Designing a nanobody against a Tessaracoccus YbjN domain-containing protein

The target was a YbjN domain-containing protein from Tessaracoccus, possibly just one domain of it: MASWDELKAFVHREWNATDLDDNNLQLVFELPSLRSQAVVVEHASNEEADWVKFKSAIGQLSEIDLWTAAEALSRKVVGGIIVEEGYVVVVSAMPLANVDRTDIIETMFRITSIADELENQFLGTDSI

The starting nanobody, numbered sequentially rather than by an antibody scheme, was: EVQLVESGGGLVQAGGSLRLSCVASGISISNPNMAWYRQPPGNERDWVATILGDALIYADSVKGRFTVSRDNAKNTLYLQMNSLEPEDTATYYCWDFTNDIWGQGTLVTVSS

Here is the predicted structure of the unmutated complex.
Amino acid sequence: MASWDELKAFVHREWNATDLDDNNLQLVFELPSLRSQAVVVEHASNEEADWVKFKSAIGQLSEIDLWTAAEALSRKVVGGIIVEEGYVVVVSAMPLANVDRTDIIETMFRITSIADELENQFLGTDSI
Amino acid sequence: EVQLVESGGGLVQAGGSLRLSCVASGISISNPNMAWYRQPPGNERDWVATILGDALIYADSVKGRFTVSRDNAKNTLYLQMNSLEPEDTATYYCWDFTNDIWGQGTLVTVSS
């Protein structure tokens, strides 16, 4: 993909995505255990860089032990943790200019898997 | 060496069933991050189903007709395909996200 418009078209073709605004797509993956996991794909660009972020919230900051989440993530190949608008969010980012279809597919499923696993660790606390 | 080998493809009539296998070697599938894809003749590869640990996710076009399962003792991932339609005709592939490994595919042809 060389542009955000091309990436958006691919994601819409591959999955049932919702446009949140010009720079944000949302996907919701349905899991057999009645769980679902939302992933937001964000166009993050400025004058010096053109990036895409894959983000999935794992719970509210008031309900998540950040130390435990960070420790669990340290065993993963992909992903970081951020706090965004009161939510703990797993994120992976890549430069848009060099991303291909396989990179998007792999990152989408890896973020979903990581976020689901982390969120599941906190289900016993009745969060979310 | 990590390898995935698909098998079980063939010719089947519409409404029929077929079970595909993806045998893994060099890796364990006990906690998989894997998917089934298919490539219809003359078209791009389409996502069919994903297994993430114990979670199963299906494309809308196959939900209710296709089922992913595994046999850890045989290190094998399965795709059970029921109520097959001519539009299911494709070469079917399995993919391991962790190792970025694709199988070589198995052809499924569904006739009217």
């Amino acid at each position: 993909m060389a542009s955000w418009d091309e990436l958006k078209a691919f994601v819409h073709r591959e999955w049932n995505a919702t446009d949140l605004d010009d720079n944000n797509l949302q996907l919701v993956f349905e899991l057999p255990s009645l769980r679902s996991q939302a992933v937001v794909v964000e166009h993050a660009s400025n004058e010096e860089a053109d990036w895409v972020k894959f983000k999935s919230a794992i719970g509210q900051l008031s309900e998540i032990d950040l130390w435990t989440a960070a420790e669990a993530l340290s065993r993963k190949v992909v992903g970081g943790i951020i706090v965004e608008e009161g939510y703990v969010v797993v994120v992976s980012a890549m430069p848009l200019a060099n991303v291909d279809r396989t990179d998007i597919i792999e990152t989408m499923f890896r973020i979903t898997s990581i976020a689901d696993e982390l969120e599941n660790q906190f289900l016993g606390t009745d969060s979310i | 060496e990590v390898q995935l080998v698909e098998s079980g493809g063939g010719l089947v009539q519409a409404g029929g069933s077929l079970r595909l296998s993806c045998v893994a070697s060099g890796i364990s599938i006990s906690n998989p991050n894997m998917a089934w894809y298919r490539q219809p003749p003359g078209n791009e590869r389409d996502w069919v189903a994903t297994i993430l640990g114990d979670a199963l996710i299906y494309a809308d076009s196959v939900k209710g007709r296709f089922t992913v399962s595994r046999d850890n003792a045989k290190n094998t991932l399965y795709l059970q395909m029921n109520s097959l339609e001519p539009e299911d005709t494709a070469t079917y592939y399995c993919w391991d996200f962790t190792n970025d490994i694709w199988g070589q595919g198995t052809l499924v042809t569904v006739s009217s």

Every structure and every effect on binding described here was predicted by computation, and none was measured.

Trial 1. Changing L to Y at position 52, in the binder's CDR2, gave a variant predicted to bind worse than the starting design, which remained the parent sequence. L52 had rested against target helix residues F109, T112 and S113. The variant could not be placed reliably on the target, so its contacts were unknown. The larger ring may have fitted poorly in the loop as it then stood.

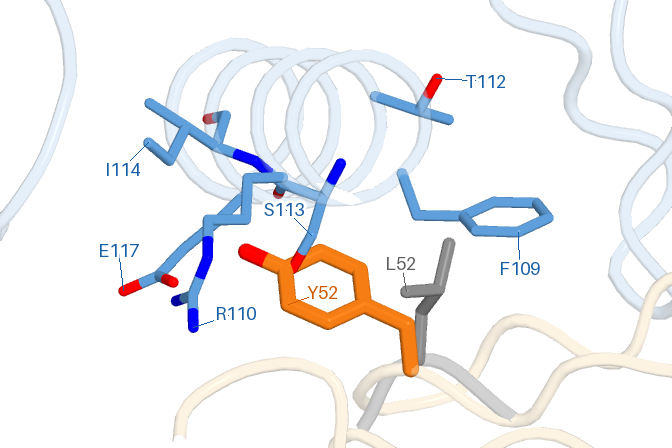
L to Y at position 52, overlaid on the parent's pose near target F109, T112 and S113, with the old side chain gray, the new one orange and target residues blue. In every panel, a dashed line is a polar contact in that particular model; a bond that most other predictions lack is treated as absent in the text.

Trial 2. With D to E at position 100, in CDR3, the nanobody was predicted to bind worse. D100 had only grazed target T102, and the variant had no dependable binding geometry. Glutamate kept the charge and added one methylene group, and so faint an original contact did not explain the loss.

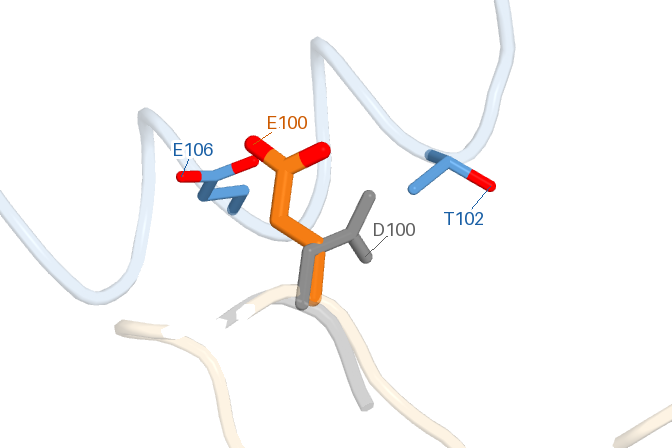
D to E at position 100, overlaid on the parent's pose near target T102 and E106.

Trial 3. The edit N to Q at position 33, in CDR1, left predicted binding about the same. N33 had made a hydrogen bond to target S113. The longer glutamine kept that bond, packed against S113 and also bonded to target D116. The binder shifted, bringing its N31, L52 and I57 against target P32, F29 and W15, respectively. Extra contacts did not amount to a better design, and the edit was not kept.

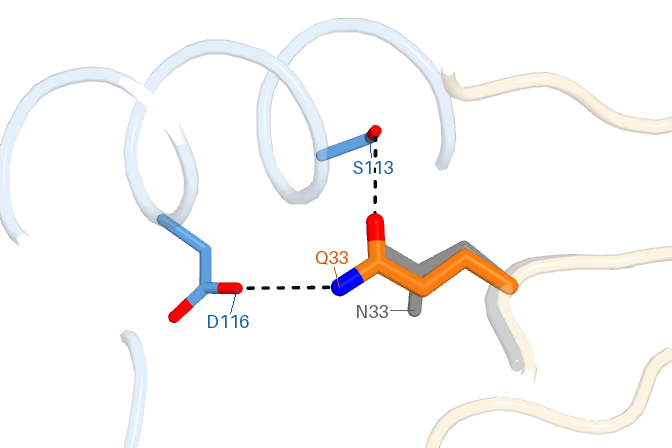
N to Q at position 33 near target S113 and D116, with the earlier binder overlaid on the new pose.

Trial 4. A variant with L to R at position 52 was predicted to bind far worse. Leucine had covered target F109, T112 and S113, whereas the arginine variant found no convincing placement. A long, charged side chain was probably costly to bury against this uncharged patch.

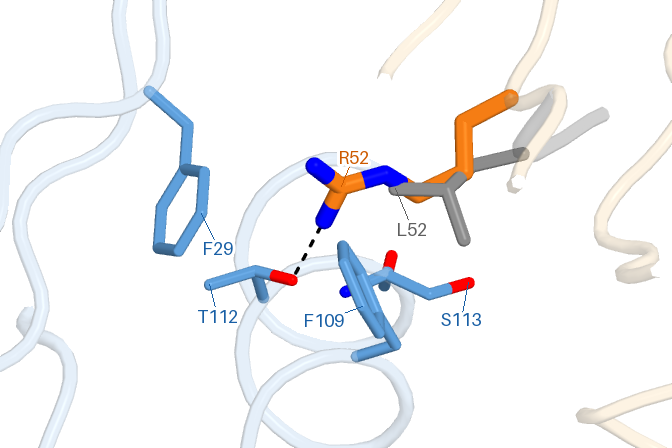
L to R at position 52, with target F29, F109, T112 and S113.

Trial 5. After F to M at position 97, in CDR3, the design was predicted to bind worse. F97 had lain against target F109, and the new contacts could not be assigned. Methionine, though hydrophobic, is flexible and may have been a poor substitute for a flat, rigid ring.

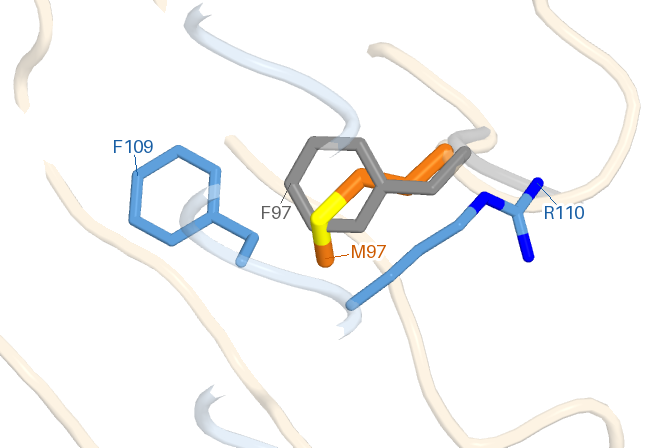
F to M at position 97, overlaid on the parent's pose near target F109 and R110.

Trial 6. The variant carrying F to D at position 97 was predicted to bind worse. Its modelled complex was too uncertain to interpret, but a short, charged aspartate would be unlikely to replace the ring's nonpolar contact with target F109.

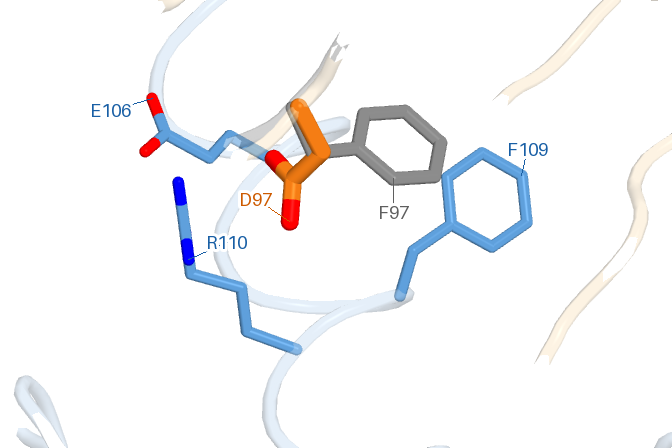
F to D at position 97, overlaid on the parent's pose near target E106, F109 and R110.

Trial 7. Combining A to L at position 55, L to Y at position 56 and F to W at position 97 gave a design predicted to bind worse. In CDR2, A55 had brushed target P32 and L56 had skimmed target E30, L31 and P32, while the binder's F97 had met target F109. Every edit added bulk, but without a trustworthy complex or separate tests, none could be singled out.

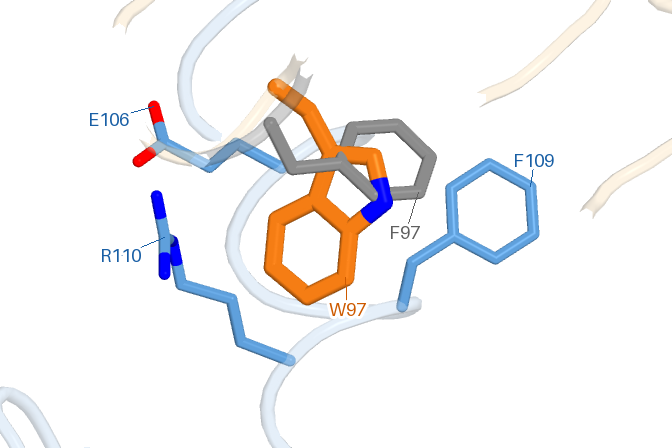
F to W at position 97, overlaid on the parent's pose near target E106, F109 and R110.

Trial 8. With L to H at position 52, the nanobody was predicted to bind worse. Its placement was unresolved. Histidine, like tyrosine and arginine, brought a different shape and a polar group to the site facing target F109, T112 and S113. With the rest of CDR2 unchanged, leucine seemed the best match of those tried.

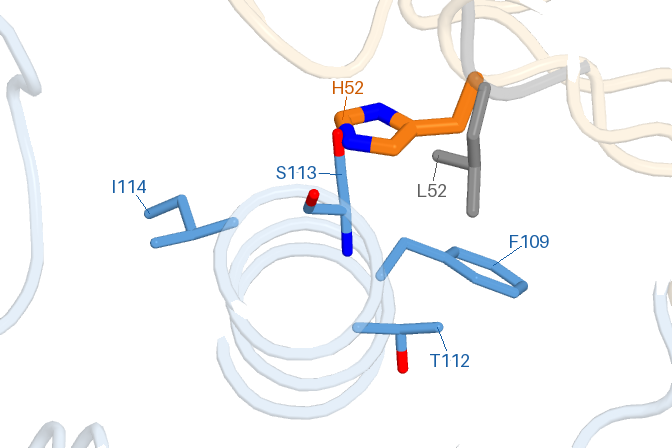
L to H at position 52, overlaid on the parent's pose near target F109, T112 and S113.

Trial 9. The edits N to T at position 33, T to I at position 50 and L to F at position 56 produced a variant predicted to bind worse. N33 had bonded to target S113, T50 in CDR2 had leaned on target F109, and L56 had lightly touched target E30 to P32. No clear arrangement emerged afterward. The shorter threonine might have failed to reach S113, but either other edit could have been responsible.

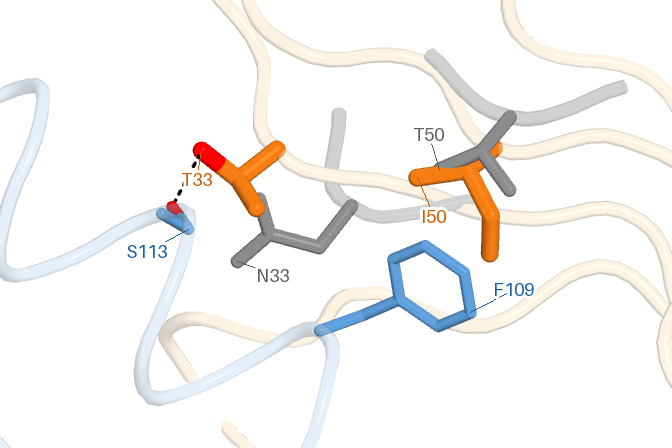
N to T at position 33 and T to I at position 50, with target F109 and S113.

Trial 10. Combining L to Y at position 52, G to N at position 53 and A to L at position 55 gave a design predicted to bind better, and it became the parent sequence. Y52 kept leucine's contacts with target F109 and S113, added packing against R110 and hydrogen-bonded to E106. Where A55 had hardly reached target P32, L55 settled against L31, S113 and T112, the last formerly covered by the binder's L52. Position 53 had no lasting contact before or after. Since tyrosine alone had been unfavorable in trial 1, its value apparently depended on one or both neighboring edits, perhaps because L55 filled the space it left.

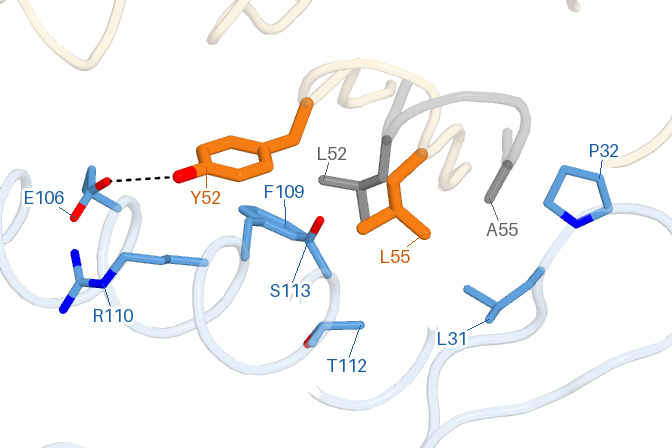
L to Y at position 52 and A to L at position 55, with target L31, E106, F109, R110, T112 and S113.

Trial 11. With S to T at position 28, S to D at position 30 and Y to L at position 52, the nanobody was predicted to bind worse, and the parent sequence stood. Neither CDR1 position, 28 or 30, engaged the target steadily in either design. The restored leucine still met target F109 and R110 but lacked the E106 bond and the S113 contact, and the binder's L55 lost touch with target T112. This suggested position 52 as the cause without isolating it.

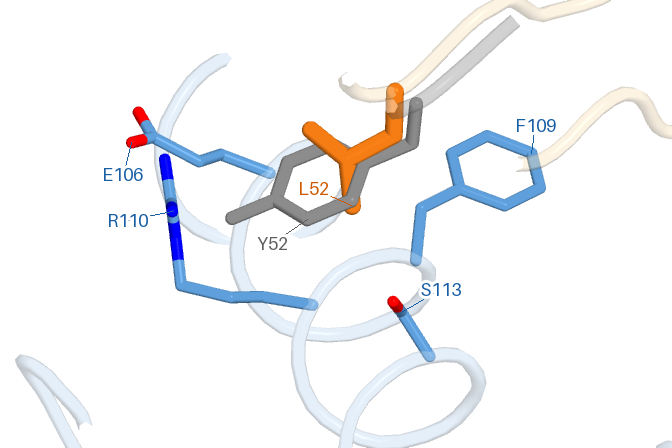
Y to L at position 52, with target E106, F109, R110 and S113.

Trial 12. A variant with W to N at position 95, in CDR3, was predicted to bind better and became the parent sequence. Tryptophan had pressed against target T102 and I105, whereas asparagine only just reached target R101. The new contacts arose elsewhere: the binder's Y37 hydrogen-bonded to R101, its D100 formed a salt bridge with R101, and its K63 packed against target E30. Removing the bulky ring may have made room for polar partners to gather around the arginine.

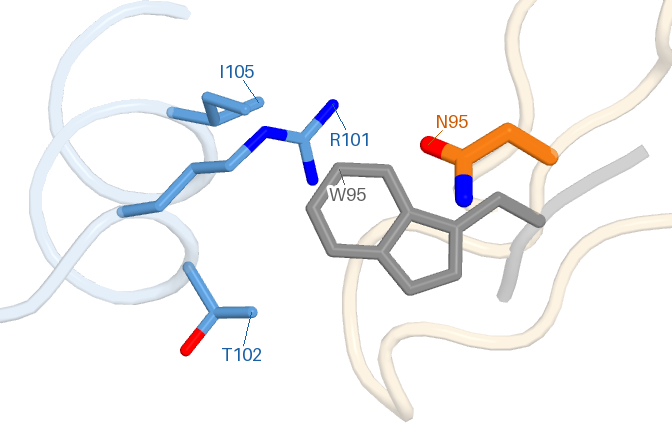
W to N at position 95, with target R101, T102 and I105.

Trial 13. After S to D at position 30, the design was predicted to bind better, and the edit joined the parent sequence. Neither side chain held a persistent contact with the target, so direct contacts did not explain the gain. The result did make this edit a less likely cause of the loss in trial 11.

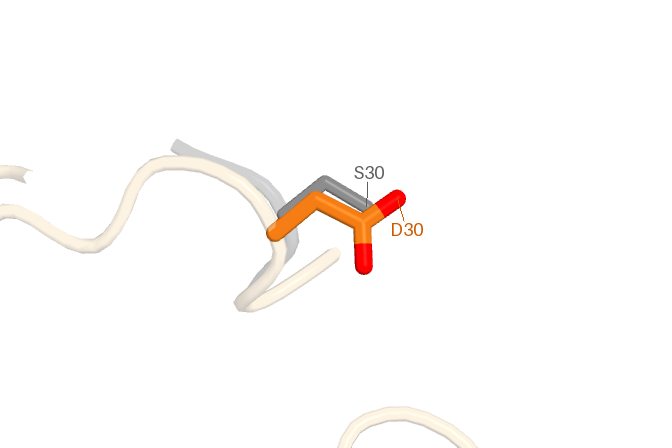
S to D at position 30, with no target residue near enough to be drawn.

Trial 14. The edits Y to G at position 52, L to W at position 56 and F to L at position 97 produced a variant predicted to bind far worse. In the parent sequence, Y52 lay against target F109, R110 and S113, and L56 still only skimmed target E30 to P32. F97 now sat against target I105 and E106, with a backbone hydrogen bond to T102. The variant had no reliable placement. Losing the rings from the helix was a plausible cause, although the added bulk at position 56 could have contributed.

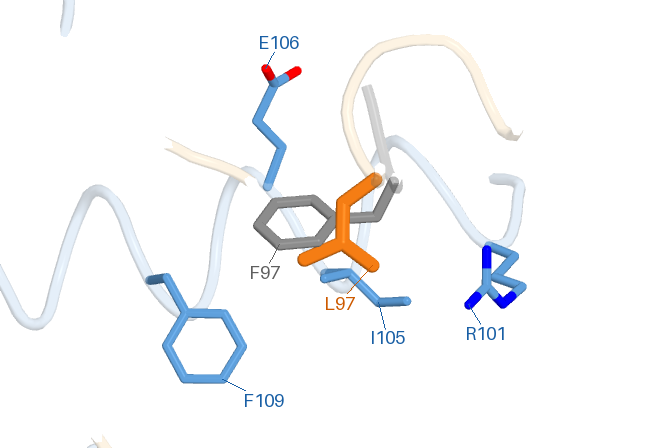
F to L at position 97, overlaid on the parent's pose near target R101, I105, E106 and F109.

Trial 15. With Y to I at position 52, N to F at position 95 and F to A at position 97, the nanobody was predicted to bind far worse. N95 by now hydrogen-bonded to target R101, which a phenylalanine side chain could not do in the same way. The other edits removed the rings that had covered the target helix from I105 to S113. The new complex was uncertain, and the effects could not be separated.

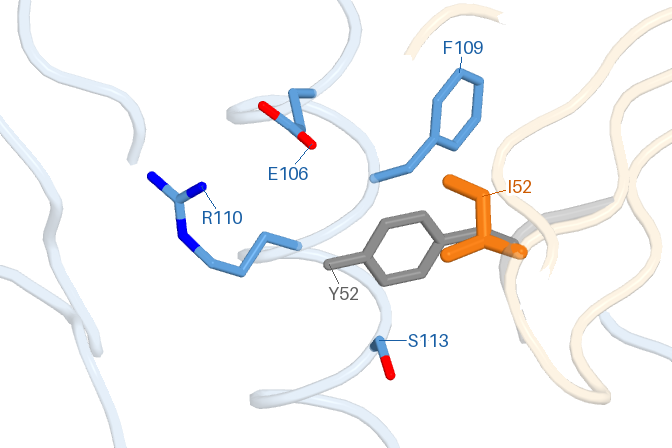
Y to I at position 52, overlaid on the parent's pose near target E106, F109, R110 and S113.

Trial 16. Combining Y to I at position 52, L to F at position 55 and I to W at position 57 gave a design predicted to bind far worse. Y52 and L55 had covered target F109, R110, T112 and S113, while I57, also in CDR2, had nestled among target F29, L31 and F109. No credible binding geometry remained. Larger rings at positions 55 and 57 may have crowded the junction of strand and helix, but the loss of Y52 could also have mattered.

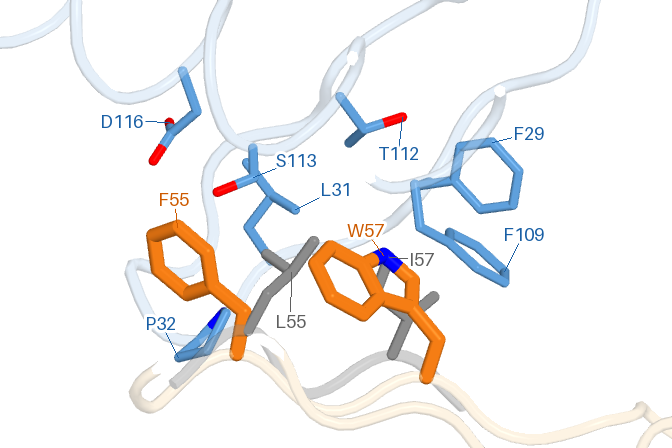
I to W at position 57 and L to F at position 55, with target F29, L31, F109, T112 and S113.

The best design came from trial 13 and was predicted to bind far better than the start, with a confidently modelled interface. It carried S to D at position 30, L to Y at position 52, G to N at position 53, A to L at position 55 and W to N at position 95.

Its sequence was: EVQLVESGGGLVQAGGSLRLSCVASGISIDNPNMAWYRQPPGNERDWVATIYNDLLIYADSVKGRFTVSRDNAKNTLYLQMNSLEPEDTATYYCNDFTNDIWGQGTLVTVSS

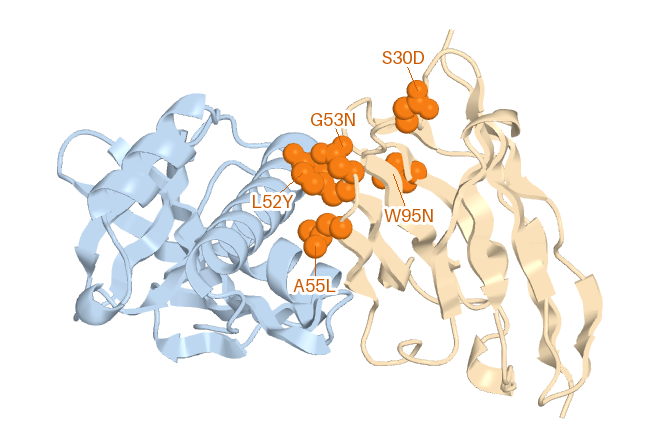
The whole final complex, with the target pale blue, the binder pale orange and the side chains that differ from the start as orange spheres.

The predictions favored a binder that covered the target helix around F109, and the adjacent strand, with well-fitted aromatic and aliphatic side chains. In CDR2, that meant T50 against target F109, I57 against F29, L31 and F109, and Y52 and L55 along the helix, introduced together with N53. In CDR3, phenylalanine was preferred at position 97, finally lying against target I105 and E106.

Around this core, the favored design offered polar partners. Its Y37, N95 and D100 bonded to target R101, while its W102 packed against that arginine. Its T98 bonded to target E106. In the framework, E44, D46 and the backbone of R45 engaged target R13, Y37 also bonded to target E14, W47 met target W15, and K63 paired with target E30. These framework residues were never varied, so their importance was inferred from contacts alone. Aspartate was favored at position 30 for no evident structural reason.

The predictions argued against arginine at position 52, tyrosine or histidine there in the original loop, methionine or aspartate at 97, glutamate at 100, and tryptophan rather than the small, polar asparagine at 95. Aromatic residues at positions 55 to 57 also fared poorly, though they were only tried alongside other edits.